# A minibinder at the loop arginine of an ester cyclase

An arginine, set in a loop among largely nonpolar neighbors, marked the site addressed on this ester cyclase from the Terrabacteria group. All structures were modelled, and every verdict on binding came from a computed assessment of the interface, with nothing measured.

Target sequence, possibly a single domain: MNLDYRVLAERWMRRVDEVGLLAAVDEIAAPSILVQTGMGPQDIMALRARFSEMAVAFPDSTVTLEDVMVDGPKVALVLDWQGTHLGPLRGFPPTGRAVKFDVVIMLQMNGFLVQRAGFYAEPFVAPVQLGIIPPFSETSHRGLA

Starting binder, 63 residues: MLTLKELEKQDIEKFSPDLLAMLIMYLRESGSTSEDTKESIRVLKRVAKKKDPNAEGYKYSFI

Predicted complex (target, then binder):
């Protein structure tokens, strides 16, 4: 019986559609999973809290698997994330605006389970789309006015 | 460019430390050296540090 992480990643994306993101995460997360964040390594409870916040902020969110790269137990998922900002997000009130951006998830596998995960995205794409910050300005008065 | 007046319209005391870090990073990446930009960064840092003494070391992640 051979592990094919591309097949497992595709199956997991179907599970997200079938049972929701949090339940699907519980199926694949090792009990001792470490998640790399901007605040350093976090545990499964921090991951669940972050996903719960995103689900409240973007209740219609969808994720599409665009590519999978596998090197032994190392897996990279390229995902397209989109949704409508309809709930509070990190203290910012809902804007009603749509977002669409790419996320790369880096996974370290142990058997069928994920031992480490990291999430990577361009830092300003979604905040600009939401109107939290203006696009990077030219040298004009745009940000200063 | 995000200004101090625009920040004062926002209820930044409600923002999480990582959202405050994003705003600081945005202002630093803007290339502006104006006094308004410098003051905006100072205000954001003060709020972030009140919420979490370790906030200065945080990196922003949208996800």
């Amino acid at each position: 019986m051979n592990l094919d992480y591309r097949v497992l990643a595709e199956r997991w994306m179907r599970r997200v559609d079938e049972v929701g993101l949090l339940a699907a995460v519980d199926e694949i997360a090792a009990p001792s999973i470490l998640v790399q964040t901007g605040m350093g390594p976090q545990d499964i409870m921090a991951l669940r809290a972050r996903f719960s916040e995103m689900a409240v902020a973007f209740p219609d969110s969808t994720v599409t698997l665009e590519d999978v790269m596998v090197d032994g137990p190392k897996v990279a998922l390229v995902l397209d994330w989109q949704g409508t900002h309809l709930g509070p997000l990190r203290g910012f009130p809902p804007t009603g605006r749509a977002v669409k951006f790419d996320v790369v998830i880096m996974l370290q596998m142990n058997g069928f389970l994920v031992q480490r995960a990291g999430f990577y995205a361009e830092p300003f794409v979604a905040p600009v789309q939401l109107g939290i910050i203006p696009p990077f300005s030219e040298t004009s008065h745009r940000g200063l006015a | 460019m995000l200004t101090l007046k625009e920040l004062e319209k926002q209820d930044i005391e409600k923002f999480s430390p990582d959202l405050l870090a994003m705003l600081i990073m945005y202002l630093r990446e803007s290339g502006s050296t104006s006094e308004d930009t410098k003051e905006s960064i100072r205000v954001l840092k003060r709020v972030a540090k009140k919420k979490d003494p370790n906030a200065e070391g945080y990196k922003y992640s949208f996800i």

The arginine, target R90, met binder S16, D18 and L19, as well as the backbone of the binder's C-terminal tail. That tail placed F62 and I63 among nonpolar target side chains, while the binder's second helix lay against target F124, P127 and I133. Each candidate carried swaps at binder positions and was compared with the incumbent, the best design up to that point.

## The tail and the loops

The first candidate combined K to T at position 14, L to Y at position 19 and F to Y at position 62, for a large predicted loss. No reliable bound arrangement emerged. Binder L19 had rested on target R90 and F92, and F62 in a pocket including target M54, F58, L89 and F101. Burying a hydroxyl there could be costly, although no swap was tested alone.

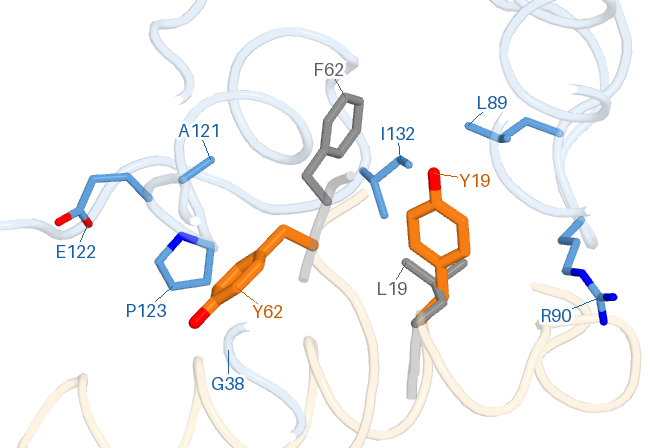
F to Y at position 62 and L to Y at position 19 near target L89, R90 and P123, with old side chains gray, new ones orange and target residues blue. Only one of the repeated predictions is pictured each time, with dashes for its possible hydrogen bonds; only those that persist from model to model count as bonds in the text.

Swapping S to D at position 32 and G to N at position 57 left the prediction essentially unchanged. Neither new residue held a target contact, and the old glycine had only grazed target G38, which may explain the tolerance. The starting design remained the incumbent.

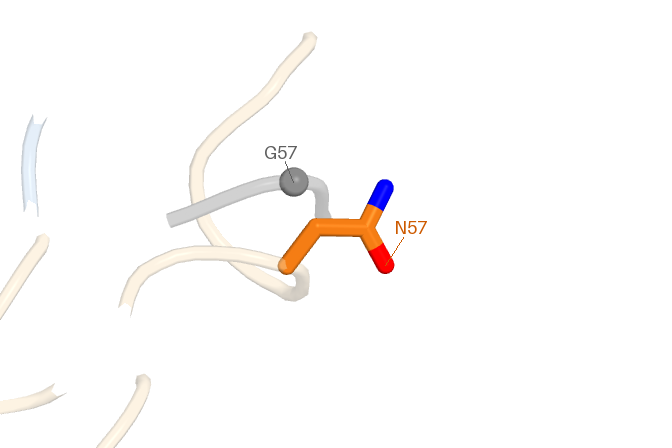
G to N at position 57, with no target residue near enough to draw.

M to Q at position 1 with I to H at position 63 was strongly disfavored by the calculation. Position 1 stayed peripheral, but histidine kept none of isoleucine's packing against target W81, F101 and F119. The binder shifted, and its K59 parted from target G38. A polar ring probably suited this greasy recess poorly.

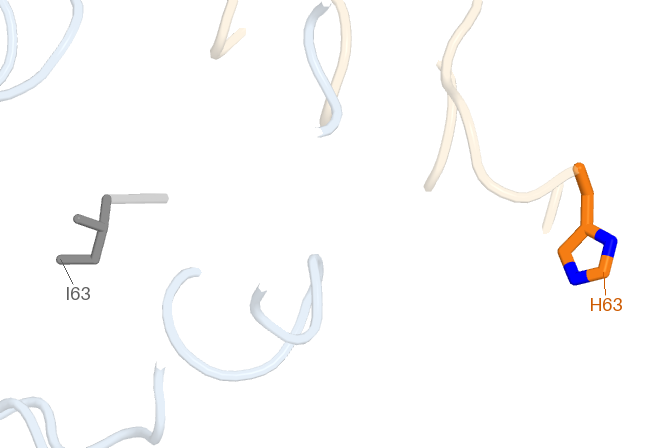
I to H at position 63, with the old binder laid onto the new pose and no target residue near enough to draw.

A large predicted loss followed Q to V at position 10, F to S at position 15 and S to N at position 32. The complex could not be modelled with confidence. Of the residues replaced, only F15 had packed firmly, against target G91 and F92, so losing its ring was the likeliest cause.

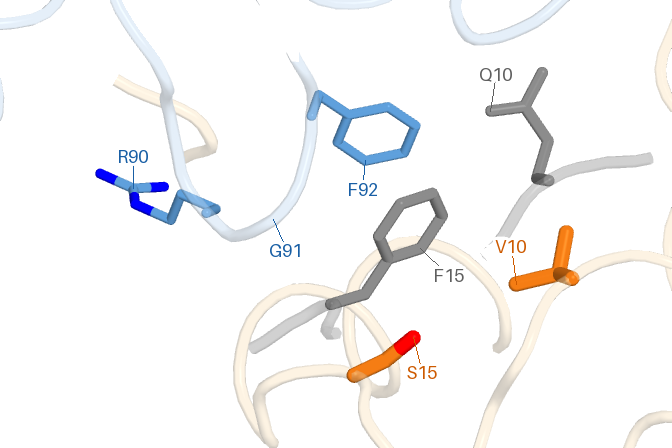
F to S at position 15 and Q to V at position 10, beside target R90, G91 and F92.

The calculation heavily disfavored S to E at position 61 together with I to E at position 63. It found no dependable placement. Both original residues had reached target R50 through backbone hydrogen bonds. Acids might seem apt near arginine, but glutamate at 63 would have brought charge into a nonpolar recess.

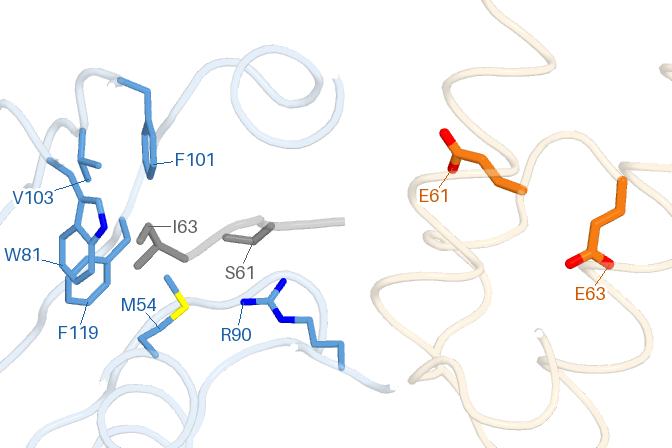
I to E at position 63 and S to E at position 61, laid onto the earlier pose near target W81, R90, F101 and F119.

## The second helix and its surroundings

E to A at position 6 and Y to W at position 26 gave a plain predicted loss. Position 6 made no lasting contact. Tryptophan retained tyrosine's packing on target F124, I133, P134 and F136, but not its hydrogen bond to the P134 backbone. The binder also moved, separating its L19 from target F92, perhaps to accommodate the larger ring.

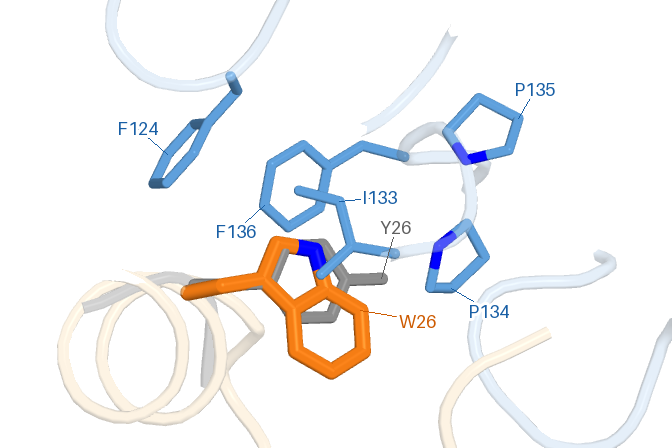
Y to W at position 26, beside target F124, I133, P134 and F136.

The next candidate, L to H at position 2, L to M at position 23 and S to T at position 34, incurred a large predicted loss. Its placement was uncertain. Binder L2 had merely brushed target P134, L23 had skimmed I132 and I133, and S34 had no steady partner, so the contacts did not explain the result.

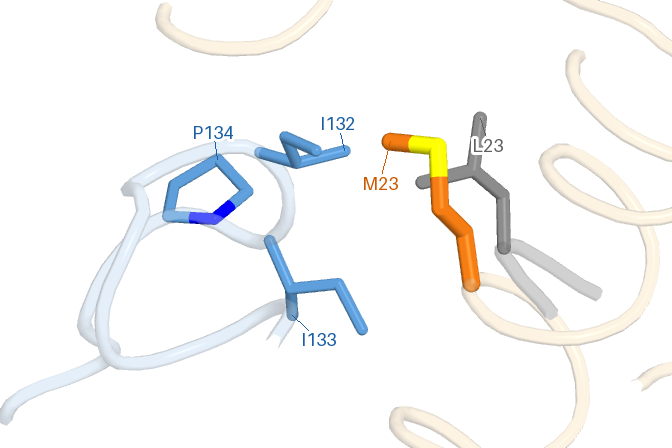
L to M at position 23, near target I132, I133 and P134.

S to E at position 16, G to Q at position 57 and Y to M at position 58 produced no clear predicted change, and the incumbent stood. Glutamate preserved the backbone-to-backbone hydrogen bond with target R90, which needs no particular side chain. Methionine gave up tyrosine's contact with target M39, apparently at little cost.

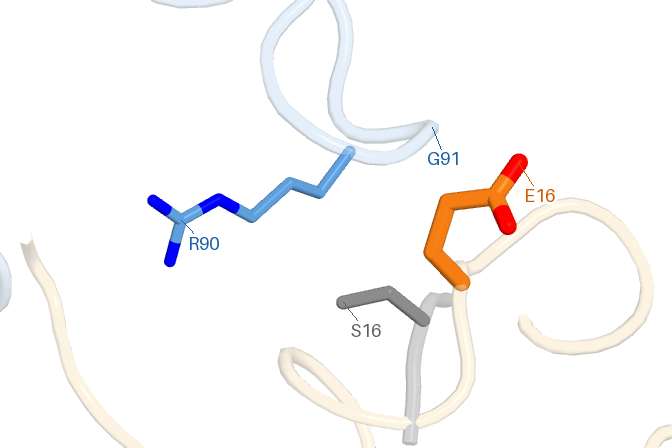
S to E at position 16, beside target R90 and G91.

Pairing L to K at position 19 with Y to R at position 26 was sharply disfavored by the calculation. No credible complex resulted. Both swaps put positive charge where uncharged side chains had packed, and the lysine may also have repelled target R90.

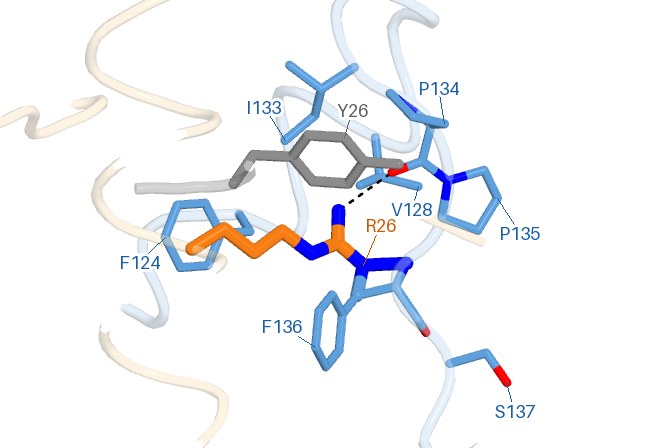
Y to R at position 26, near target F124, I133, P134 and F136.

Q to M at position 10, S to A at position 16 and L to F at position 27 brought a plain predicted gain, and all were carried into a new incumbent. Alanine kept the backbone bond to target R90, methionine lightly touched target I132, and phenylalanine had no steady partner. Binder Y26 even lost its hydrogen bond to target P134. The contacts left the gain unexplained.

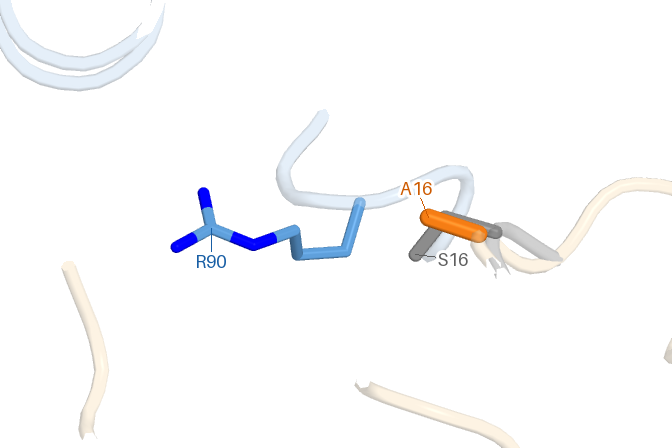
S to A at position 16, beside target R90.

## Polar contacts at the arginines

A to D at position 16, E to D at position 29 and Y to M at position 58 led to a large predicted loss. Aspartate 16 formed a salt bridge with target R90, but the backbone bond disappeared. The shorter acid at 29 no longer reached target F124 and F136, and binder D18 lost its salt bridge to target R50 as the pose changed. Since methionine at 58 had been tolerated earlier, the aspartates were the stronger suspects.

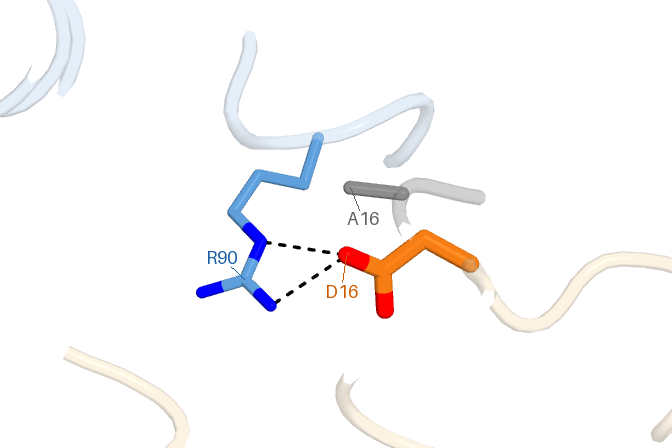
A to D at position 16, beside target R90.

The calculation was indifferent to K to E at position 14, A to S at position 16 and D to E at position 18, which were not retained. Position 14 stayed marginal. Serine kept the backbone bond and added a hydrogen bond to the target R90 backbone, while glutamate 18 bridged to target R50 but no longer to R90. These effects may have offset each other.

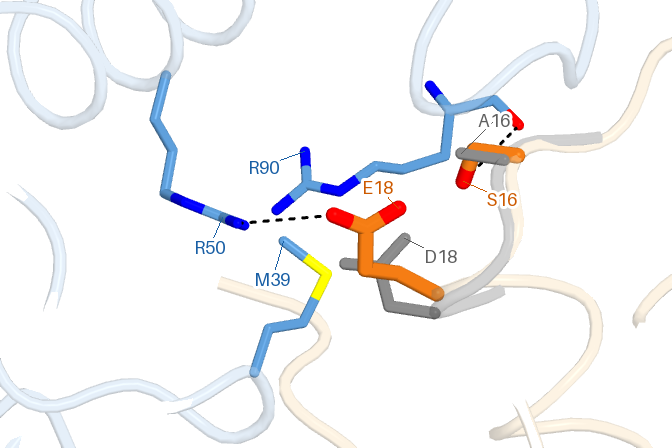
D to E at position 18 and A to S at position 16, near target M39, R50 and R90.

## Nonpolar packing in the helix and tail

M to F at position 22 with I to L at position 63 was plainly favored by the calculation and became the incumbent. Phenylalanine met the same target residues as methionine, F124, P127 and I133, possibly fitting them better with its rigid ring. The terminal residue, which in the previous incumbent lay against target F51 and F119, now contacted M54 and V103. Either swap could have supplied the gain.

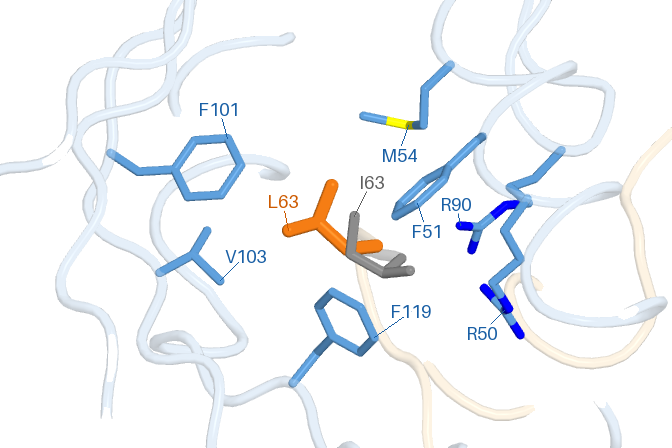
I to L at position 63, among target F51, M54, V103 and F119.

L to Y at position 19 and Y to F at position 60 yielded a large predicted loss. The binder had no trustworthy pose. Both original residues had leaned on target R90, with L19 also meeting I132. Tyrosine at 19 had now accompanied two such losses, suggesting limited room, though it never appeared alone.

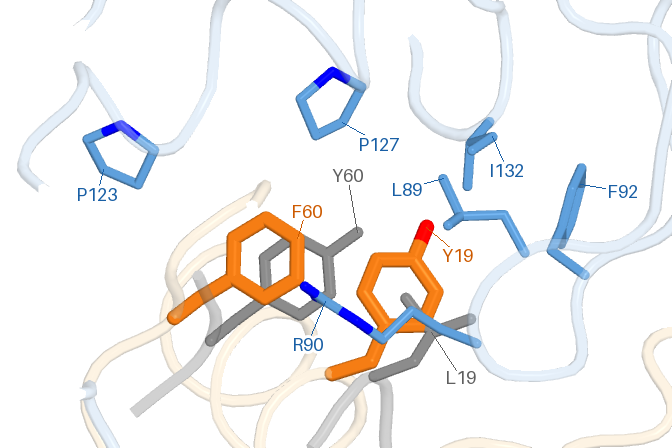
L to Y at position 19 and Y to F at position 60, near target R90, F92, P123 and I132.

Strongly disfavored by the calculation were L to A at position 23, F to V at position 62 and L to F at position 63, made together. Docking was again uncertain. Valine would probably underfill the pocket that had held F62, while phenylalanine might crowd target M54 and V103.

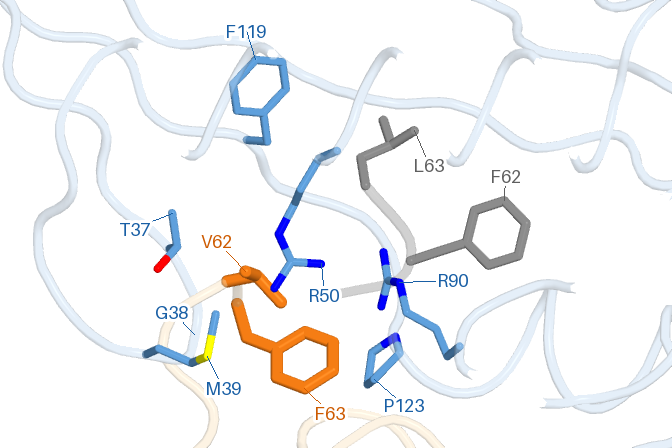
F to V at position 62 and L to F at position 63, laid onto the earlier pose near target M39, R50, R90 and F119.

K to E at position 5 and Y to K at position 58 resulted in a plain predicted loss. Position 5 stayed clear of the target. Lysine 58 lacked the contact with target M39, as the tolerated methionine had, but here binder K59 also lost its backbone bond to target G38. That wider loosening may have mattered more.

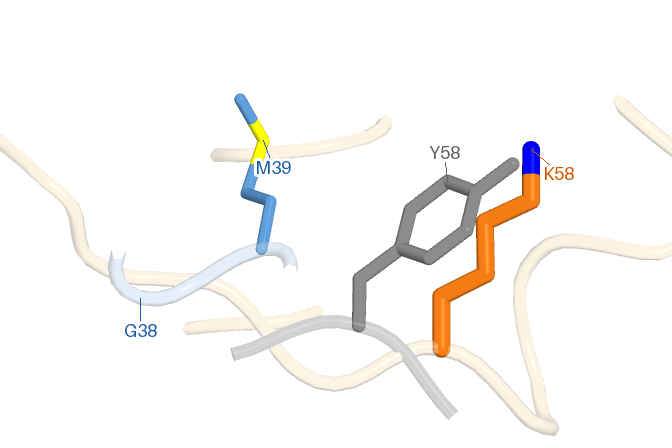
Y to K at position 58, beside target G38 and M39.

## The interface as a whole

The best design carried M10, A16, F22, F27 and L63. It showed a large predicted gain over the start, with a confidently modelled interface.

Final binder: MLTLKELEKMDIEKFAPDLLAFLIMYFRESGSTSEDTKESIRVLKRVAKKKDPNAEGYKYSFL

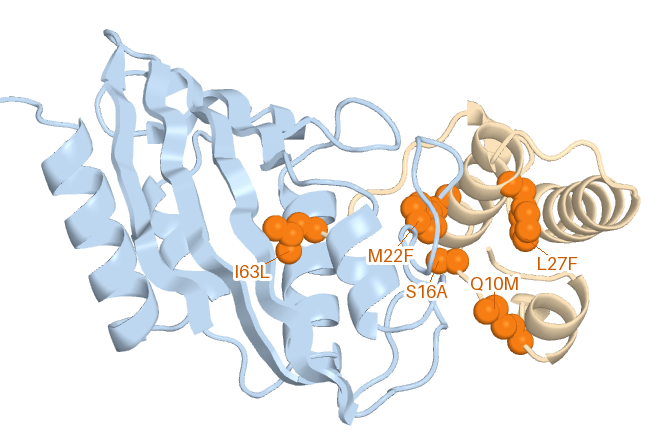
The whole final complex, with the target pale blue, the binder pale orange and side chains differing from the start as orange spheres.

Because swaps came in groups, single-position preferences remain inferences. The predictions favored a nonpolar tail, with binder F62 in the pocket of target M54, F58, W81, L89, F101 and A126, and an aliphatic residue at 63. They also favored binder F15 against target F92, L19 against R90 and I132, F22 against F124, P127 and I133, and Y26 against I133.

Around this packing, the favored designs kept an acid at binder position 18 for target R50, and backbone hydrogen bonds from position 16 to target R90, 59 to G38, and 61 to the arginines. Alanine or serine suited position 16. The predictions argued against polar or charged residues at 15 and 63, tyrosine or lysine at 19, tryptophan or arginine at 26, tyrosine or valine at 62, and a salt bridge to R90 gained at the expense of its backbone bond.